The target was the COX assembly mitochondrial protein of Triparma laevis.

Target sequence: MSSAADRKDTGRDGRLNYSNQAEHALRKELSEIAKTACKENSVALGDCARKEGILVVFKCRKEKDALNSCLNVFTNEKAFEEYKQKRALELSQK

Starting antibody Fv, numbered sequentially along each chain: VH: QVQLQESGPGLVEPSGTLSLTCAVSGGSIEGSYAWTWVRQTPGTGLEWIGEIEDSGSTKYNPSLKSRVTISVDKSKNQFSLKLSSVIAADTAAYYCARGLLFFSPFDYWGQGTLVTVSS VL: DIQMTQSPSSLSASVGDRVSITCRASQNVGSRLNWYQQKPGKAPKLLINAASYLRSGVPSRVSGSGSGTDFTLTISSLQSEDFATYYCQQDFYYPLTFGQGTKVEIK

All structures and binding effects reported here were predicted by computation rather than measured.

In the first trial, the predicted effect of heavy-chain Phe102→Tyr was to strengthen binding. This CDR-H3 ring still lay against target Ile33, Tyr83, Arg87 and Glu90, and kept its backbone hydrogen bond to target Lys86 while no longer packing against it. A hydroxyl may suit such charged surroundings, but no new contact explained the gain. The mutation was carried forward.

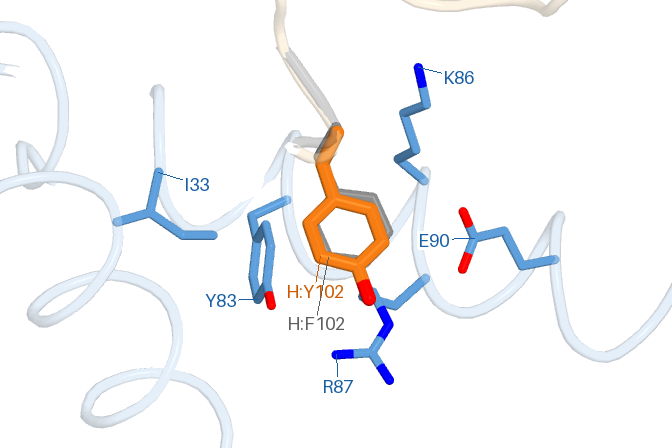
Heavy-chain Phe102→Tyr among target Ile33, Tyr83, Lys86, Arg87 and Glu90, with the old side chain gray, the new one orange and target residues blue. These views use one predicted model apiece and draw its polar contacts as dashes; the text follows the consensus of the predictions, so the two can differ.

After heavy-chain Leu100→Ile and light-chain Ser31→Ala/Tyr53→Arg, the binder was expected to hold the target far more loosely than the running best did. In CDR-H3, Ile100 kept target Ala37 but lost Phe74. In CDR-L1, Ala31 lost contact with target Lys78 and had no hydroxyl to offer Glu82, while Arg53 in CDR-L2 gave up a hydrogen bond to target Asn76. Any of these losses could have contributed, and the set was discarded.

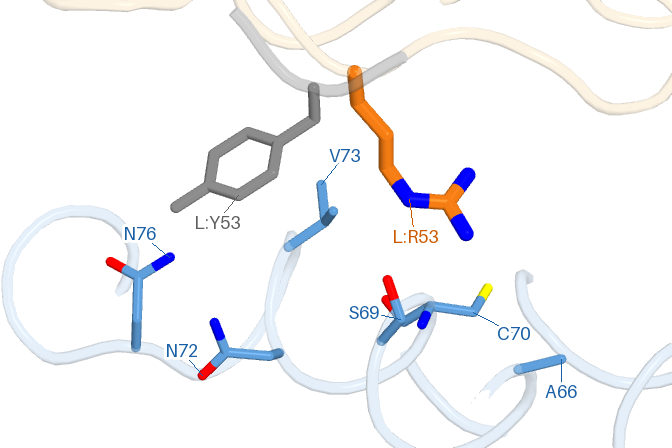
Light-chain Tyr53→Arg beside target Cys70, Val73 and Asn76.

Light-chain Phe92→Leu was estimated to diminish binding. The CDR-L3 phenylalanine had spread across target Glu82, Gln85, Lys86 and Leu89, with a backbone hydrogen bond to Lys86. Leucine only grazed the first three and lost the bond, suggesting that this helical surface needed a broad ring and not merely a hydrophobic group. Phe92 was retained.

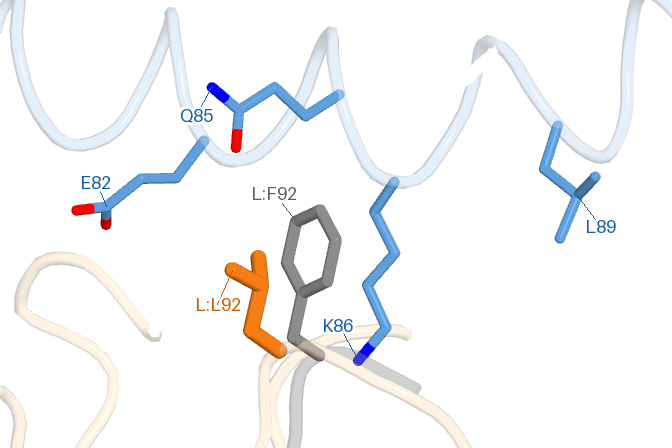
Light-chain Phe92→Leu beside target Glu82, Gln85, Lys86 and Leu89.

The modelled effect of heavy-chain Leu100→Pro with light-chain Phe92→Thr/Tyr93→Gly was to weaken binding greatly. Pro100 still reached target Ala37 and Phe74, but Thr92 kept only the backbone bond to target Lys86, and Gly93 left target Leu89 uncovered. Stripping both rings from CDR-L3 was a plausible cause, although proline may also have constrained CDR-H3. None of these mutations was kept.

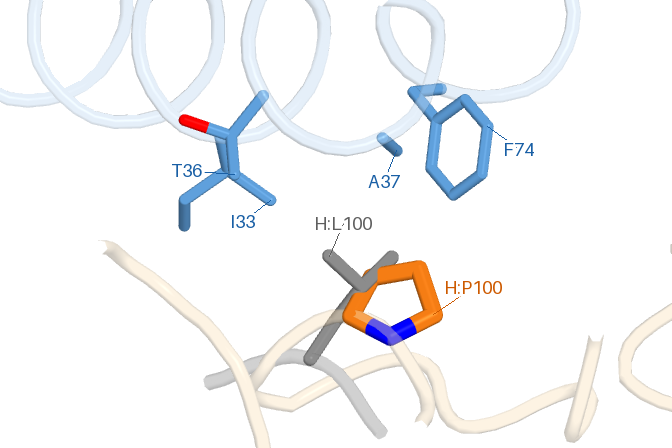
Heavy-chain Leu100→Pro near target Ala37 and Phe74.

With heavy-chain Tyr33→Phe/Phe103→Gly and light-chain Asn49→Asp/Tyr94→Arg, the predicted grip was far looser than that of the running best. The variant could not be placed reliably on the target, so only the old contacts offered clues. Tyr33 in CDR-H1 had touched target Thr36, and framework Asn49 had skirted target Val73 and Phe74. Glycine removed a CDR-H3 ring from target Glu82, Tyr83 and Lys86, and Arg94 put a positive charge where CDR-L3 had met that lysine. The variant was set aside.

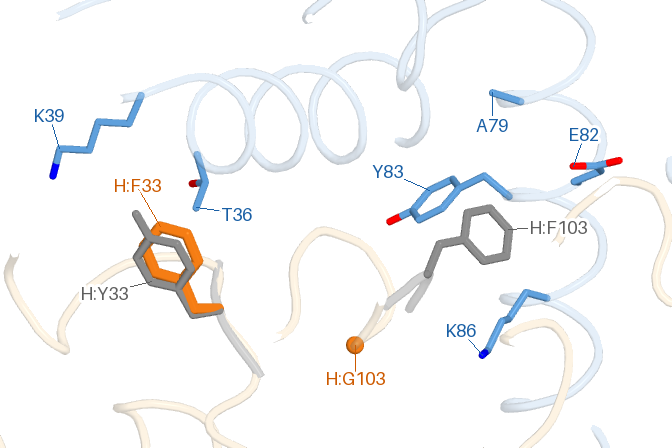
Heavy-chain Phe103→Gly/Tyr33→Phe laid onto the earlier design's pose, with target Thr36, Glu82, Tyr83 and Lys86.

Heavy-chain Lys59→Asn/Leu100→Tyr/Pro105→Met was estimated to boost binding. Tyr100 lay over target Thr36 and Ala37, leaving Phe74 to the flexible, nonpolar Met105, whose proline predecessor in CDR-H3 had made no steady contact. Heavy-chain Tyr102 also gained a hydrogen bond to target Arg87. Better coverage may have outweighed the lost salt bridges from Lys59 in CDR-H2 to target Glu90 and from heavy-chain Arg98 to target Glu40. The three mutations entered the running best together.

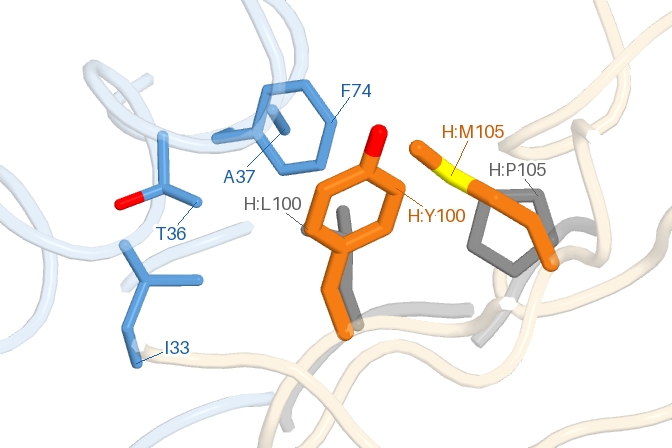
Heavy-chain Leu100→Tyr/Pro105→Met beside target Thr36, Ala37 and Phe74.

Heavy-chain Tyr100→Ile/Tyr102→Gln/Met105→Ile with light-chain Tyr53→Ala weakened predicted binding. Ile105 still met target Phe74, but Ile100 lost target Thr36 and Ala53 lost target Cys70. Gln102 touched only target Ile33 and Tyr83, without the tyrosine's hydrogen bonds to Arg87 and Glu90. The smaller side chains apparently covered too little surface, and the running best stood.

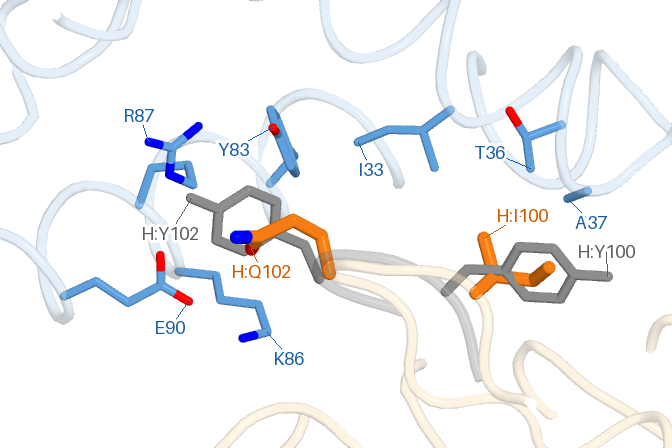
Heavy-chain Tyr102→Gln/Tyr100→Ile with target Thr36, Ala37, Tyr83, Arg87 and Glu90.

After heavy-chain Ser104→Asn, the binder was expected to hold on about as tightly as the running best did. This CDR-H3 serine had no steady partner, and the longer amide only brushed target Lys86, probably too lightly to matter. The mutation was not adopted.

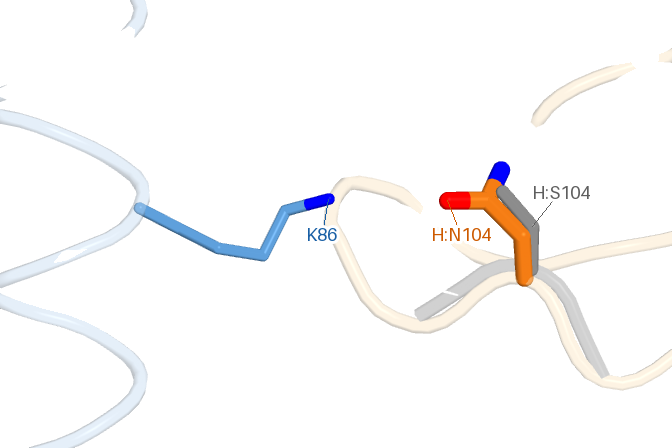
Heavy-chain Ser104→Asn near target Lys86.

Heavy-chain Tyr102→Phe/Met105→Phe with light-chain Phe92→Arg/Tyr93→Val lowered the estimated affinity. Phe105 preserved the contact with target Phe74, but Phe102, lacking a hydroxyl, shifted from target Arg87 and Glu90 toward Leu30 and Glu82. Arg92 retained only target Glu82, and Val93 fell short of target Leu89. The decline was consistent with the earlier single mutations at heavy-chain 102 and light-chain 92, and the set was dropped.

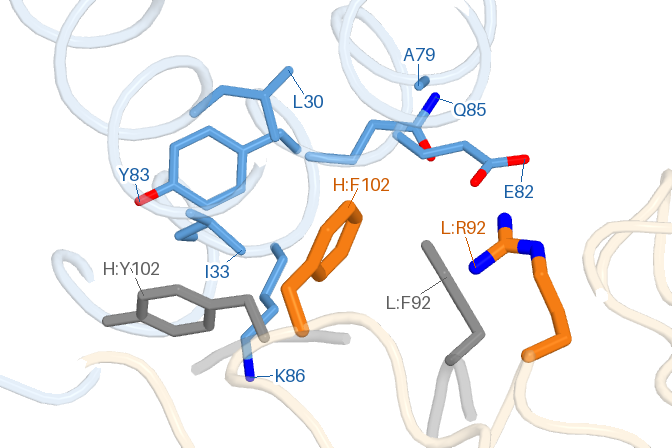
Heavy-chain Tyr102→Phe and light-chain Phe92→Arg among target Leu30, Glu82, Tyr83, Gln85 and Lys86.

The computed effect of heavy-chain Phe103→Leu was to weaken binding. In the running best, this ring occupied a hydrophobic patch formed by target Leu30, Ile33, Phe74 and Tyr83. Leucine reached only Ile33 and Phe74, so it was probably too small to bridge the patch. Phenylalanine stayed.

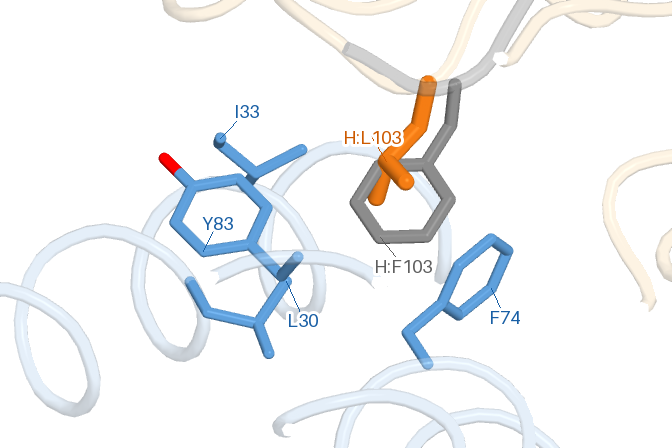
Heavy-chain Phe103→Leu among target Leu30, Ile33, Phe74 and Tyr83.

After heavy-chain Ser32→Phe/Tyr100→Gly and light-chain Gly30→Leu/Phe92→His, the modelled hold was much looser than that of the running best. No dependable binding arrangement emerged, leaving the cause uncertain. Gly100 removed the ring from target Thr36 and Ala37, and His92 made the CDR-L3 ring smaller and more polar. Bulk was also added where Ser32 in CDR-H1 had met target Ile33 and Thr36, and where Gly30 in CDR-L1 had skimmed target Glu82. Nothing was carried forward.

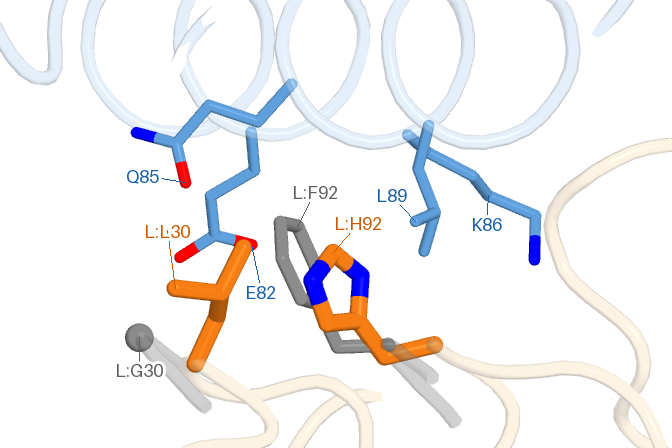
Light-chain Phe92→His/Gly30→Leu beside target Glu82, Gln85, Lys86 and Leu89.

Heavy-chain Asn59→Asp/Tyr100→Leu with light-chain Asn49→Asp was estimated to diminish binding sharply. Leu100 actually added target Ile33 and Phe74 to its contacts, although heavy-chain Tyr102 lost its bond to target Arg87 and neither aspartate found a partner. The contacts did not readily explain so large a decline. Negative charge may have been costly at position 59, near target Glu90, or at position 49, beside the nonpolar target Val73 and Phe74. The running best was unchanged.

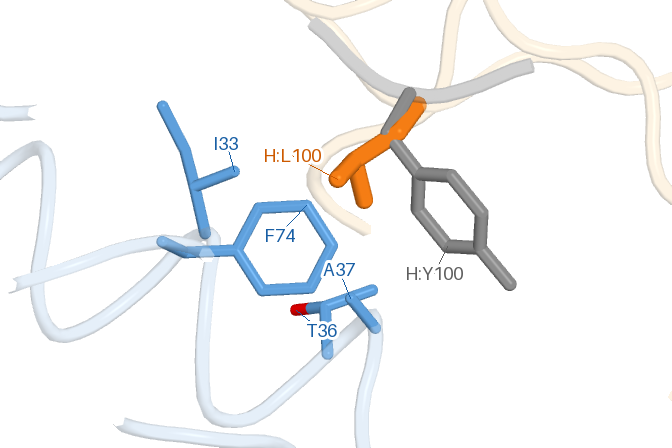
Heavy-chain Tyr100→Leu beside target Ile33, Thr36, Ala37 and Phe74.

Light-chain Ala50→Glu left predicted binding essentially as it was. The longer CDR-L2 side chain rested against target Val73, which alanine had only grazed, but brought its charge close to target Glu82. Light-chain Arg32 also lost its salt bridge to that glutamate. Gain and cost may have cancelled, and alanine was kept.

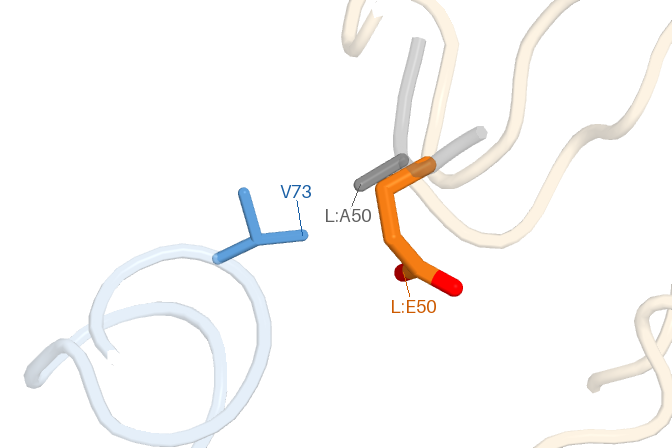
Light-chain Ala50→Glu beside target Val73.

With heavy-chain Ser32→Tyr/Glu53→Arg/Ser104→Asn and light-chain Ser31→Met, the binder was expected to hold on more tightly than the running best did. Tyr32 extended the serine's contacts with target Ile33 and Thr36 to Glu32. In CDR-H2, Arg53 replaced an unpaired acid and formed a salt bridge with target Glu90, while heavy-chain Thr58 and Asn59 gained hydrogen bonds to target Lys94 and Glu90, respectively. Asn104, without clear effect on its own earlier, now hydrogen-bonded to target Lys86. Met31 traded a side-chain bond to target Glu82 for contact with Lys78. Wider coverage and better charge matching probably helped, though no mutation could be credited alone. All four were carried forward.

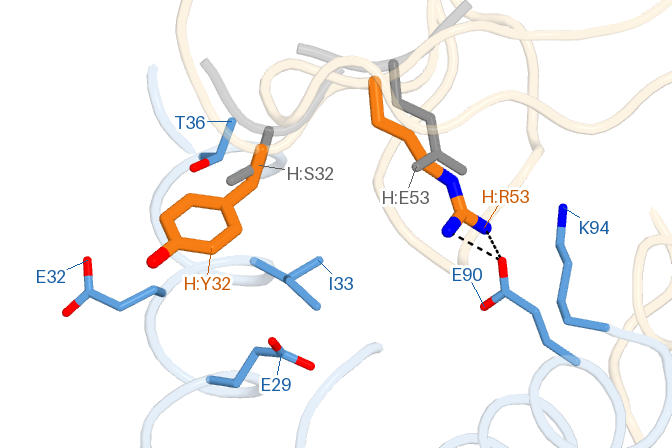
Heavy-chain Ser32→Tyr/Glu53→Arg with target Glu32, Ile33, Thr36 and Glu90.

Light-chain Phe92→Ser reduced the estimated affinity. Serine made a backbone hydrogen bond to target Lys86 but gave up the ring's packing along target Glu82, Gln85, Lys86 and Leu89, and the CDR-H2 hydrogen bonds to target Glu90 and Lys94 disappeared. A restored salt bridge between light-chain Arg32 and target Glu82 apparently could not compensate. Phe92 again remained.

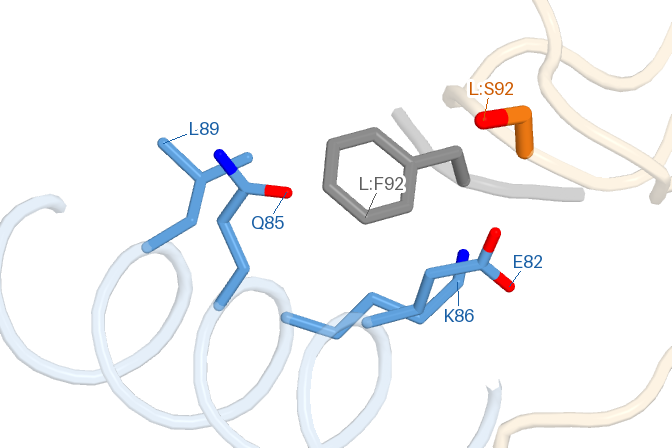
Light-chain Phe92→Ser beside target Glu82, Gln85, Lys86 and Leu89.

The predicted effect of heavy-chain Tyr32→Gln/Leu101→Ile with light-chain Met31→Arg/Arg32→Val was to weaken binding substantially. Ile101 in CDR-H3 still touched target Ile33, and Val32 in CDR-L1 still touched target Glu82. However, Gln32 lost target Glu32, Arg31 brought positive charge beside target Lys78, and heavy-chain Glu51 came close to target Glu90. Repulsion and lost packing may have outweighed a new salt bridge from light-chain Asp91 to target Lys86. The set was not kept.

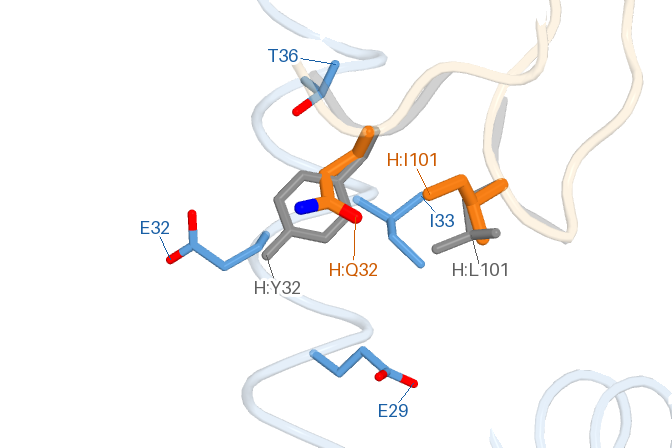
Heavy-chain Tyr32→Gln/Leu101→Ile beside target Glu32, Ile33 and Thr36.

After heavy-chain Tyr100→Ala/Leu101→Phe/Tyr102→His/Tyr108→His, the computed hold was far looser than that of the running best. Ala100 and Phe101 made only glancing contacts around target Ile33, and His108 lost the tyrosine's packing and hydrogen bond with target Glu40. His102 kept its hydrogen bonds but no longer packed against target Glu90, whose salt bridge to heavy-chain Arg53 also vanished. CDR-H3 seemed to have loosened along its length, and the variant was discarded.

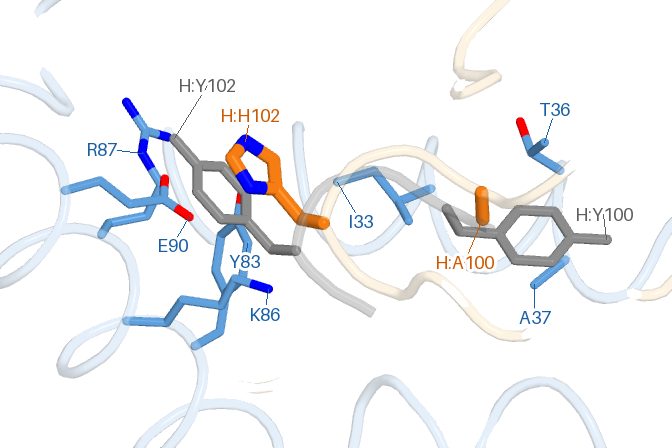
Heavy-chain Tyr102→His/Tyr100→Ala with target Ile33, Thr36, Ala37, Lys86 and Glu90.

Heavy-chain Tyr33→Ala/Tyr102→Trp with light-chain Arg32→Trp/Phe92→Tyr was estimated to diminish binding greatly. Ala33 lost target Thr36, Trp102 hydrogen-bonded to target Glu29 instead of Glu90, and Tyr92 kept target Lys86 and Leu89 but lost Glu82 and Gln85. Trp32 did gain contact with target Ala79 and a hydrogen bond to Glu82, but the larger rings may have disturbed the surrounding fit. These mutations were not adopted.

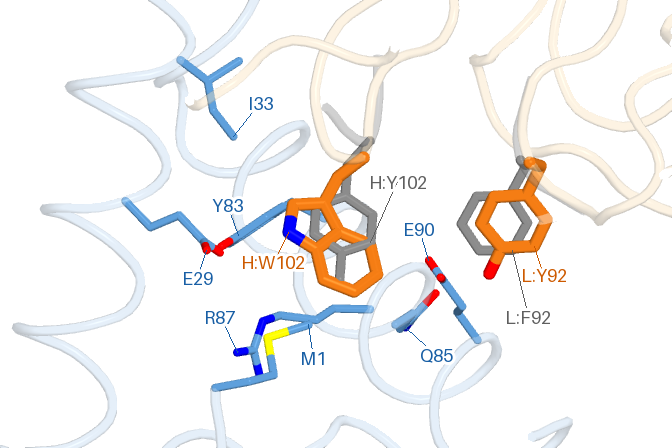
Heavy-chain Tyr102→Trp and light-chain Phe92→Tyr with target Glu29, Tyr83, Gln85, Arg87 and Glu90.

The best design overall carried heavy-chain Ser32→Tyr/Glu53→Arg/Lys59→Asn/Leu100→Tyr/Phe102→Tyr/Ser104→Asn/Pro105→Met and light-chain Ser31→Met. It was predicted to bind far better than the starting design, through a confidently modelled interface.

Final sequence: VH: QVQLQESGPGLVEPSGTLSLTCAVSGGSIEGYYAWTWVRQTPGTGLEWIGEIRDSGSTNYNPSLKSRVTISVDKSKNQFSLKLSSVIAADTAAYYCARGYLYFNMFDYWGQGTLVTVSS VL: DIQMTQSPSSLSASVGDRVSITCRASQNVGMRLNWYQQKPGKAPKLLINAASYLRSGVPSRVSGSGSGTDFTLTISSLQSEDFATYYCQQDFYYPLTFGQGTKVEIK

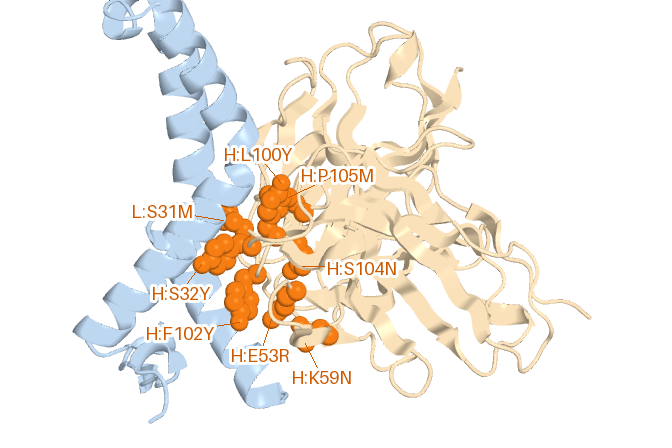
The whole final complex, with the target pale blue, the binder pale orange and side chains that differ from the start as orange spheres.

The predictions favored a binder that laid aromatic rings across the target's helices, with single mutations supporting three positions. Heavy-chain 102 preferred tyrosine, able both to pack against target Tyr83 and Arg87 and to hydrogen-bond to Glu90. Heavy-chain 103 preferred phenylalanine in the patch of target Leu30, Ile33, Phe74 and Tyr83, as did light-chain 92 along target Glu82, Gln85, Lys86 and Leu89.

Other preferences rested on combined mutations and were less certain. They included tyrosines at heavy-chain 32 and 100 around target Thr36, methionines at heavy-chain 105 and light-chain 31 against target Phe74 and Lys78, and arginine at heavy-chain 53 with a neutral asparagine at 59 facing target Glu90. The predictions disfavored shrinking the central rings and, more tentatively, enlarging them, placing positive charge beside target Lys78, or adding acids near target Glu90 or the nonpolar surface at Val73 and Phe74.